Scientist: The target is a bacterial TIR domain-containing protein: MVYSPAEVRALTPIRNSVEKRASLPDPRDVFLCHAWDDRGGAAKELHDLLVSRGVSVWFSEKDVALGTSLLREIDKGLAKSRVGIVLVTPALLGRVRGEGIADKELSALLARDLLVPIVHGTTYEALREVSPLLGSRSGLSTAEASMADVAAKLAELVTL

The starting design is a 78-residue minibinder: SELEEILKEVKEVAKEFDEVLEAAKGKDKNMVQSYLTTFRLYKFQAKLNAKAGLYEEARKKVRLAKFLTAEFRKKVAQ

In silico complex, binder last:
Amino acid sequence: MVYSPAEVRALTPIRNSVEKRASLPDPRDVFLCHAWDDRGGAAKELHDLLVSRGVSVWFSEKDVALGTSLLREIDKGLAKSRVGIVLVTPALLGRVRGEGIADKELSALLARDLLVPIVHGTTYEALREVSPLLGSRSGLSTAEASMADVAAKLAELVTL
Amino acid sequence: SELEEILKEVKEVAKEFDEVLEAAKGKDKNMVQSYLTTFRLYKFQAKLNAKAGLYEEARKKVRLAKFLTAEFRKKVAQ
């Protein structure tokens, strides 16, 4: 498994947060944030790959809950996890556009280096158009590495 | 290979750190936790840079981990 320099830059500051949150009582390694439409596809694939590598994953069972904002779901998941993964797909971008209210609280979470975006089936350019603060965050992409490779890199990120 | 050499050095300094950590039982928990957190960060950075082919940066992190371990040993001996 090989890292790119861009991936080193993306993951290095997140590791600091993983270490700081190691003392949380009974935390999951990862919160996996995804669009509801991806729950049986890309999100399930990433979840299963992470679990197969011994990563404990909080996978939201009700990501398309009526009245629940994406930001509240992320905040809730991060309360119980060392780091959050945002699986950025066309479906997720559609949800971000529909909510329109994410950026201020996301910038606070990004300042804590708690979220890793993973772009799948879309681009960082598309992400920046709908969430400039999340899109300015460095992350991973399945255009450059398989989902299995992304899962392996995330597993290394969260192993103490 | 250079990757294998660096990963071996990381393993060796981690063993030294663990010996100091064991000797630190009963010391100030905040001080011990601070050294442990910082060591784990250097270890991760050394391994990640080595796996990216950034060997000079990886070796810098190994040297920092060695220095930190030596400083921790001094604190434990006080």
């Amino acid at each position: 498994m090989v890292y790119s320099p861009a991936e080193v830059r993306a993951l290095t500051p997140i590791r600091n947060s993983v270490e700081k949150r190691a003392s949380l009582p009974d935390p999951r390694d990862v919160f996996l944030c995804h669009a509801w439409d991806d729950r049986g596809g890309a999100a399930k694939e990433l979840h299963d790959l992470l679990v197969s590598r011994g990563v404990s994953v909080w996978f939201s069972e009700k990501d398309v809950a009526l009245g629940t904002s994406l930001l509240r779901e992320i905040d809730k998941g991060l309360a119980k996890s060392r780091v959050g993964i945002v699986l950025v797909t066309p479906a997720l971008l559609g949800r971000v556009r529909g909510e329109g209210i994410a950026d201020k609280e996301l910038s606070a979470l990004l300042a804590r280096d708690l979220l890793v975006p993973i772009v799948h089936g879309t681009t960082y350019e598309a992400l920046r158009e709908v969430s400039p603060l999340l899109g300015s965050r460095s992350g991973l992409s399945t255009a450059e590495a398989s989902m299995a490779d992304v899962a392996a890199k995330l597993a290394e990120l969260v192993t103490l | 290979s250079e990757l294998e050499e660096i990963l071996k050095e990381v393993k060796e300094v981690a063993k030294e750190f663990d010996e100091v950590l064991e000797a630190a039982k009963g010391k100030d928990k905040n001080m011990v936790q601070s050294y442990l957190t910082t060591f784990r960060l250097y270890k991760f950075q050394a391994k990640l840079n080595a796996k990216a082919g950034l060997y000079e940066e990886a070796r810098k992190k190994v040297r920092l981990a060695k220095f930190l371990t030596a400083e921790f040993r001094k604190k434990v001996a006080q």

Where do they meet?

Colleague: Along the binder's second helix. Its Arg40 forms a salt bridge with target Glu19, and its Leu41 lies against target Arg15, Asn16 and Glu19. Binder Phe44 rests on target Arg15 and Leu157, and binder Gln45 on target Thr12. Farther along, binder Leu48, Lys51 and Ala52 gather around target Tyr3. Leu48 also reaches target Val8, while Lys51 makes a backbone-to-backbone hydrogen bond with Tyr3 and a salt bridge with target Glu156. All structures and binding outcomes here are computed, not measured.

Scientist: Choose one label for F44D: beneficial, detrimental or neutral.

Colleague: Detrimental, by a large predicted margin. Phe44 covers target Arg15 and Leu157, whereas the aspartate variant has no reliable placement. A short carboxylate probably cannot replace a broad nonpolar ring, even with an arginine nearby.

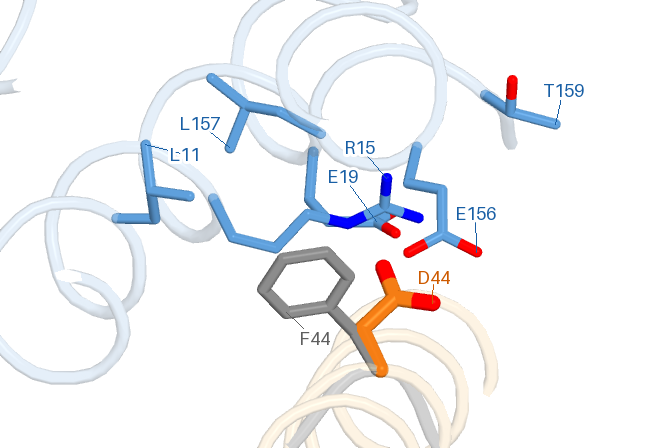
F44D laid onto the earlier pose, with the old side chain gray, the new one orange and target residues, including Arg15 and Leu157, blue. Throughout, dashed lines are the polar contacts of just the one model drawn; only those that persist from model to model count as bonds in the text.

Scientist: Is N49M tolerated without loss of affinity?

Colleague: No, predicted affinity falls. Binder Asn49 only grazes target Val8, and with the longer, nonpolar methionine the bound arrangement becomes uncertain. So faint a contact does little to explain the loss.

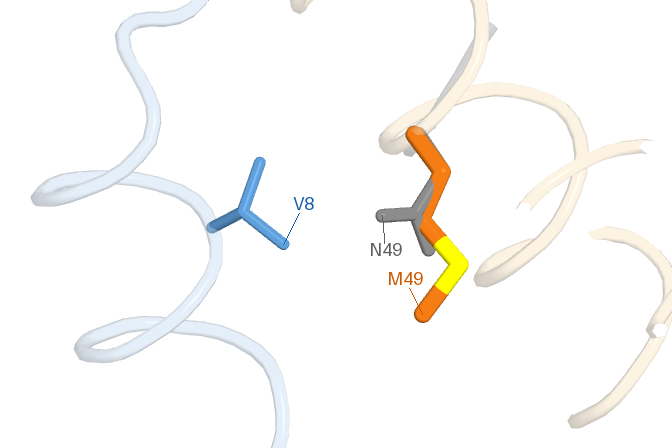
N49M beside target Val8.

Scientist: Before I put T37S on the order sheet, does it hurt binding?

Colleague: No, it is predicted to help, and this variant becomes the working design. Serine keeps threonine's hydroxyl and drops its methyl group. Both merely brush target Glu19, so the contacts leave the gain unexplained.

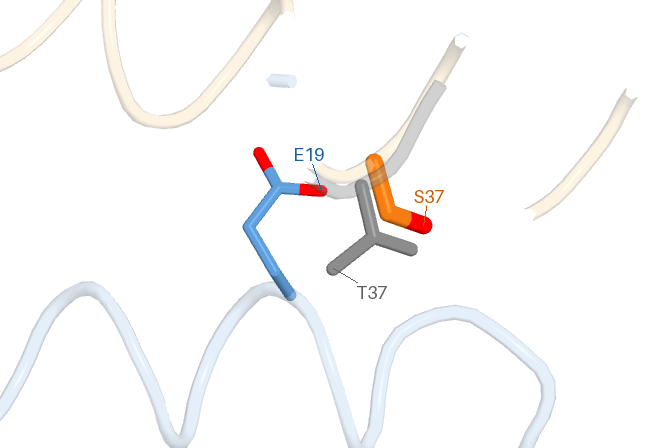
T37S beside target Glu19.

Scientist: How would you label V20L?

Colleague: Neutral in the predictions, so the working design keeps valine. Position 20 is on the binder's first helix, where neither nonpolar side chain makes lasting contact with the target.

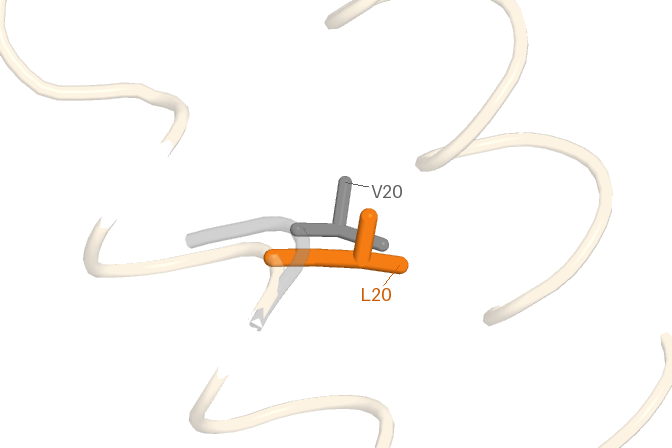
V20L, with no target residue near enough to draw.

Scientist: Does affinity hold up with R40K?

Colleague: No, predicted affinity drops sharply. In the working design, Arg40 pairs with target Glu19 and also lies against target Leu160; with lysine, no dependable complex emerges. Positive charge alone seems insufficient, perhaps because arginine's longer reach and flat, hydrogen-bonding guanidinium group matter.

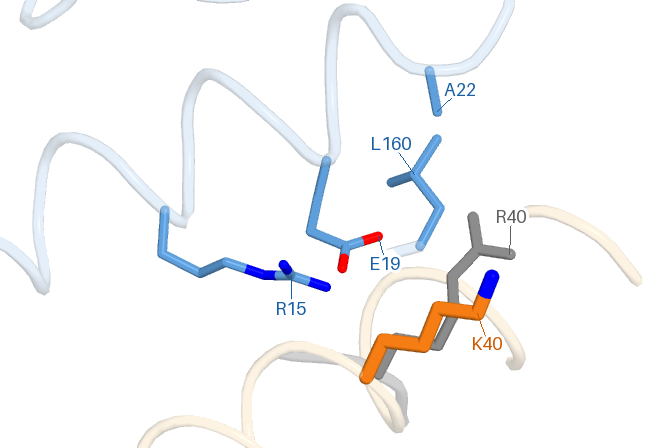
R40K with target Arg15, Glu19, Ala22 and Leu160.

Scientist: If I order F44A, should I expect binding to suffer?

Colleague: Yes, the predicted loss is large. Alanine removes the ring that meets target Arg15 and Leu157, and the binder's placement is no longer clear. Since alanine is uncharged and suits helices, the missing bulk is the likely problem.

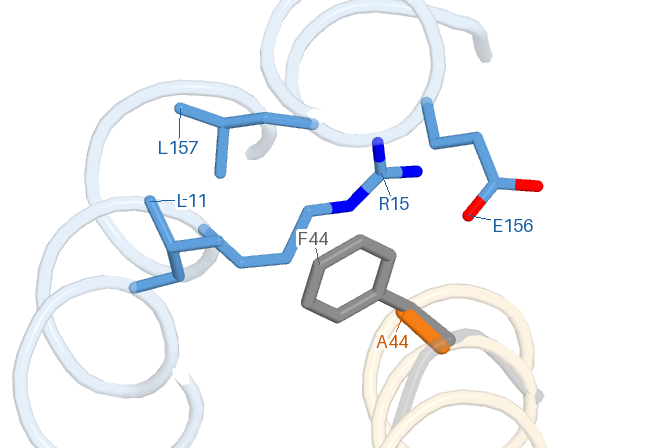
F44A laid onto the earlier pose, with target Leu11, Arg15, Glu156 and Leu157.

Scientist: Is A52V beneficial, detrimental or neutral?

Colleague: Strongly detrimental, as modelled. Binder Ala52 sits against target Tyr3, and the valine variant finds no convincing fit. Its branched side chain may crowd the tyrosine, and it is also less favorable in a helix.

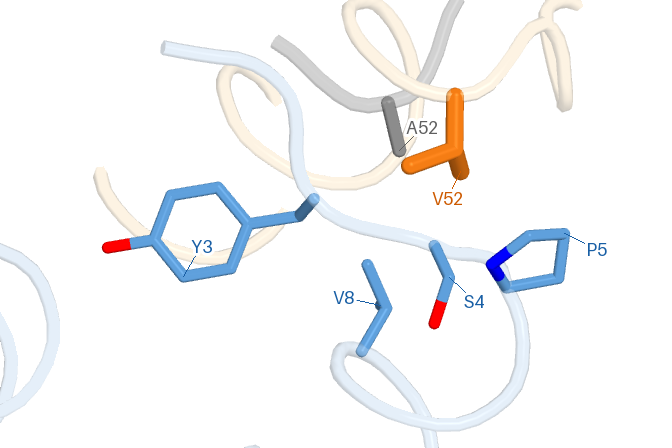
A52V with target Tyr3, Ser4, Pro5 and Val8.

Scientist: Can the binder take F44S without losing affinity?

Colleague: No, computed binding is far worse. A small polar group replaces the ring against target Arg15 and Leu157, leaving no trustworthy bound structure. As with aspartate and alanine, lost nonpolar surface is a plausible cause.

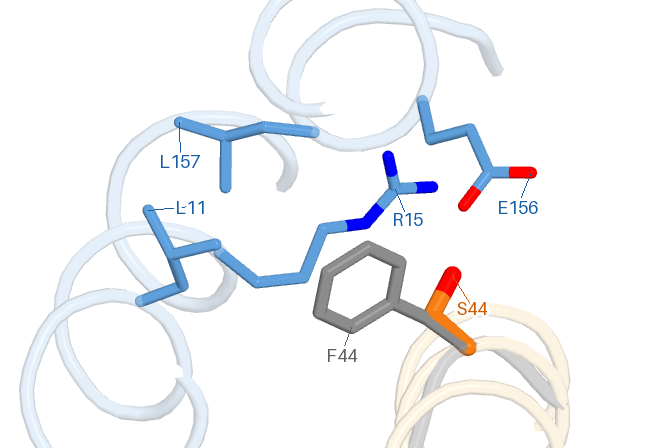
F44S overlaid on the earlier pose, near target Leu11, Arg15, Glu156 and Leu157.

Scientist: Before R40N goes on the order sheet, does it hurt?

Colleague: Yes, predicted binding suffers badly. Asparagine still touches target Glu19 and hydrogen-bonds to it, but the salt bridge and the contact with target Leu160 are gone. Binder Leu48 also loses target Val8. A short, neutral partner for Glu19 apparently cannot hold the helix in the same way.

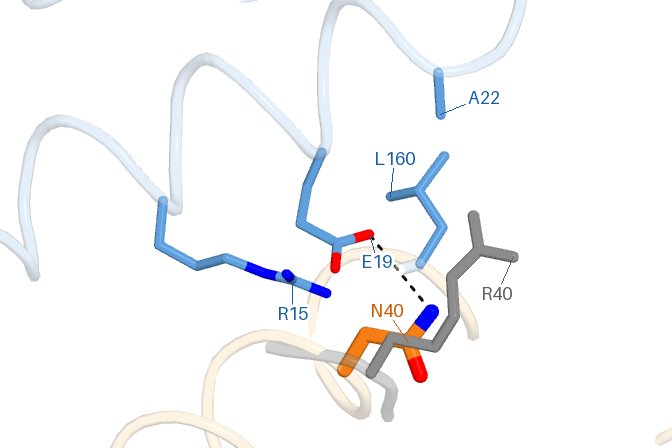
R40N near target Arg15, Glu19, Ala22 and Leu160.

Scientist: Which label fits Y35F?

Colleague: Neutral, with predicted binding about the same, so it is not carried forward. Although binder position 35 is on the second helix, neither ring engages the target consistently, which may be why the hydroxyl matters little.

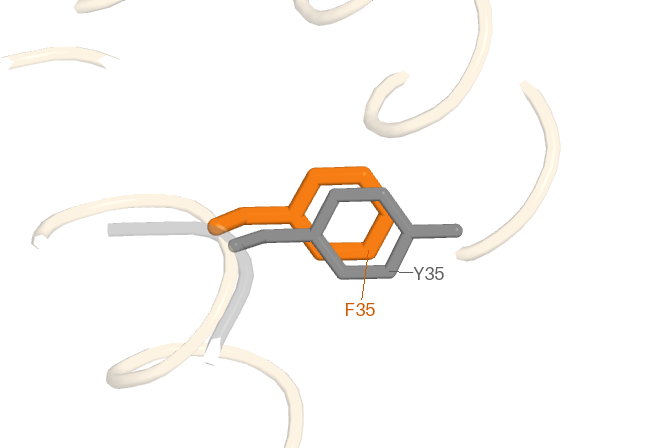
Y35F, with no target residue within drawing distance.

Scientist: Is S37N tolerated?

Colleague: No, the expected loss of affinity is large. Asparagine, like serine, only skims target Glu19, but binder Arg40 loses its salt bridge to that glutamate. The larger amide, about a helical turn from Arg40, may disturb the pairing.

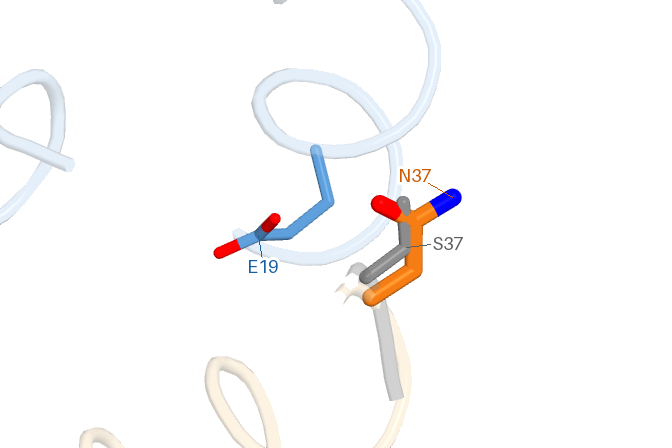
S37N next to target Glu19.

Scientist: Would ordering L41Y cost me any binding?

Colleague: Yes, a great deal in the predictions. Leu41 of the working design nestles against target Arg15 and Asn16, while the tyrosine variant cannot be placed with confidence. The long, rigid ring may be too big for that space.

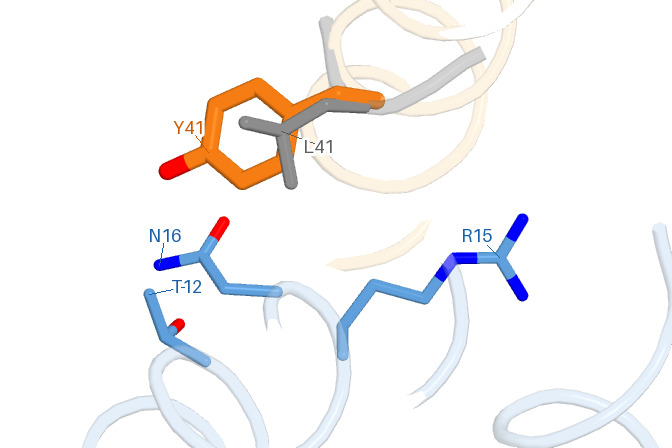
L41Y with target Thr12, Arg15 and Asn16.

Scientist: Pick a label for R40Q.

Colleague: Detrimental, with a steep fall in modelled binding. Arginine's contacts with target Glu19 and Leu160 give way to an uncertain complex. Together with lysine and asparagine, glutamine suggests that this position needs arginine's combination of charge and shape.

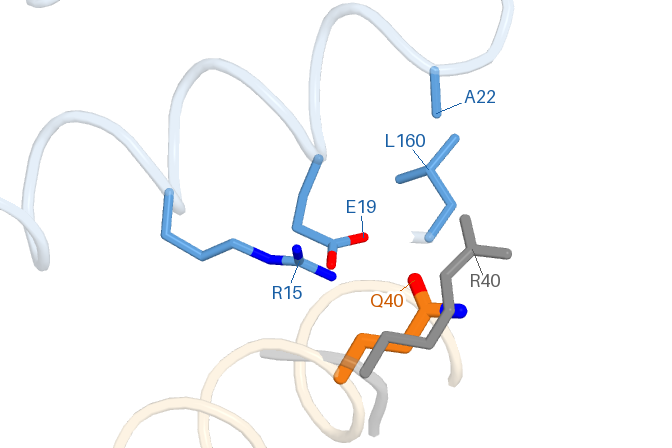
R40Q alongside target Arg15, Glu19, Ala22 and Leu160.

Scientist: Is K47R tolerated without loss of affinity?

Colleague: Yes, and predicted affinity even improves, so the working design is now T37S/K47R. Binder Lys47 has no persistent target contact, but arginine forms a salt bridge with target Glu156. Binder Phe44 also gains contacts with target Leu11 and Glu156, and binder Leu48 with Glu156. Arginine's reach probably makes the pairing possible and may settle the helix more closely.

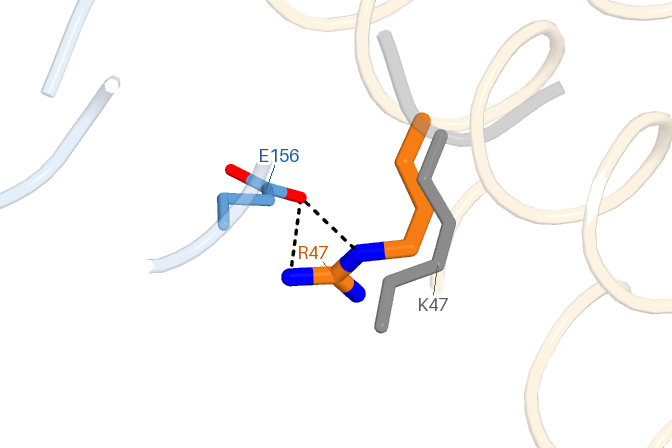
K47R beside target Glu156.

Scientist: Before I order A52S, does it harm binding?

Colleague: Yes, severely, according to the prediction. Serine adds a hydroxyl where alanine meets target Tyr3, and the bound position becomes doubtful. Both valine and serine are larger than alanine and less helix-friendly, so either property could be responsible.

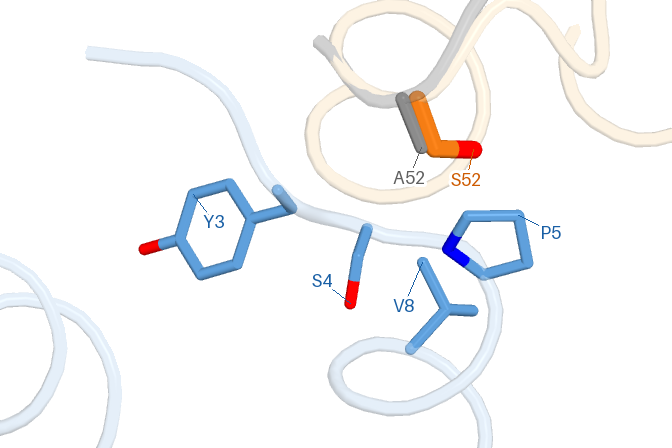
A52S near target Tyr3, Ser4, Pro5 and Val8.

Scientist: What label does F44D get on the present working design?

Colleague: Detrimental again, with a large predicted loss. Phe44 now touches target Leu11, Arg15, Glu156 and Leu157, and aspartate again yields no credible placement. Having Arg47 apparently cannot make up for removing the ring.

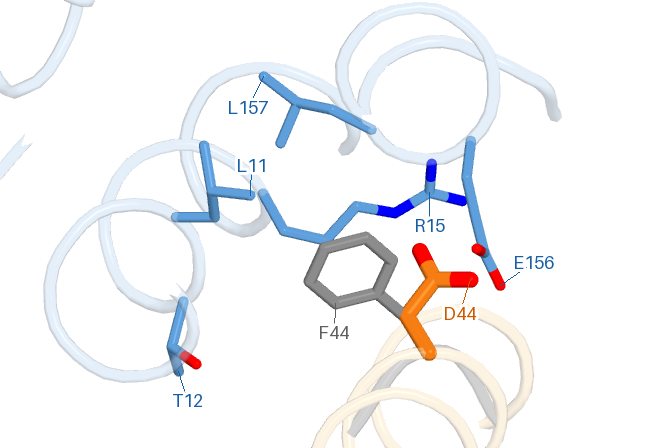
F44D laid onto the earlier pose, with target Leu11, Thr12, Arg15, Glu156 and Leu157.

Scientist: Does L48I preserve affinity?

Colleague: Yes, computed affinity improves, and the substitution joins the working design. Leucine contacts target Tyr3, Val8, Leu11 and Glu156, while isoleucine keeps only Tyr3 and Val8. Branching nearer the backbone might suit that nonpolar patch, but the contacts alone do not account for the gain.

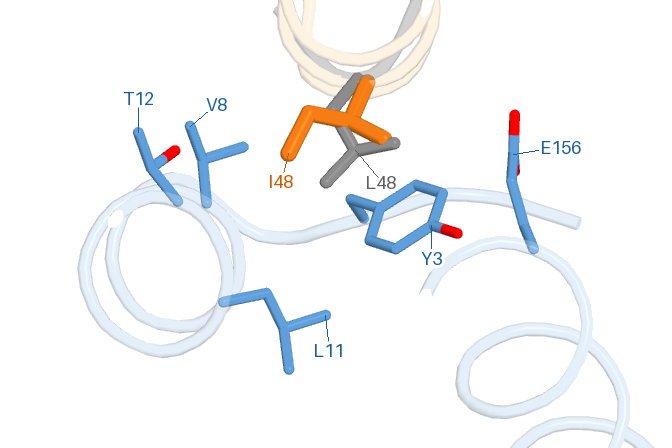
L48I with target Tyr3, Val8, Leu11, Thr12 and Glu156.

Scientist: Which design comes out best overall?

Colleague: T37S/K47R/L48I, which has a confidently modelled interface and far better predicted binding than the start: SELEEILKEVKEVAKEFDEVLEAAKGKDKNMVQSYLSTFRLYKFQARINAKAGLYEEARKKVRLAKFLTAEFRKKVAQ

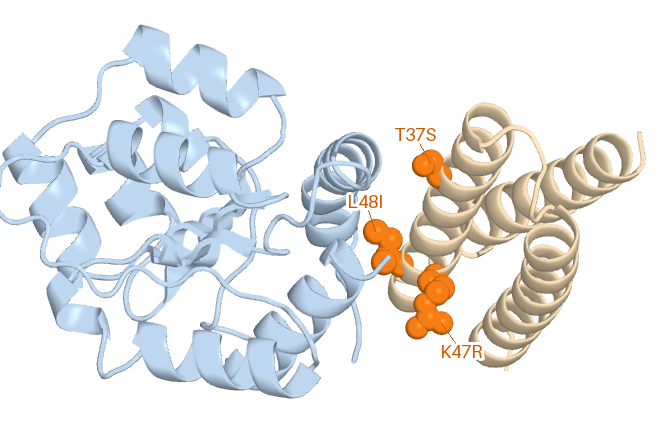
The whole final complex, with the target pale blue, the binder pale orange and the T37S/K47R/L48I side chains as orange spheres.

Scientist: So what does this target want from a binder?

Colleague: The predictions favor a helix with a nonpolar face flanked by positive charges. On the binder, that face is Leu41 against target Arg15 and Asn16, the Phe44 ring against target Arg15, Glu156 and Leu157, Ile48 against target Tyr3 and Val8, and a small Ala52 against Tyr3. For the charges, they favor arginine over lysine at both 40 and 47, pairing with target Glu19 and Glu156 respectively. Binder Lys51 adds its backbone bond to Tyr3 and a salt bridge to Glu156, and binder Leu54, in a loop, meets target Pro5, though no variant tests either.

At the edge, they prefer serine at binder position 37 to threonine and especially to asparagine. They argue against shrinking Phe44, replacing Arg40 even with lysine, enlarging Ala52, or putting tyrosine at 41 or methionine at 49.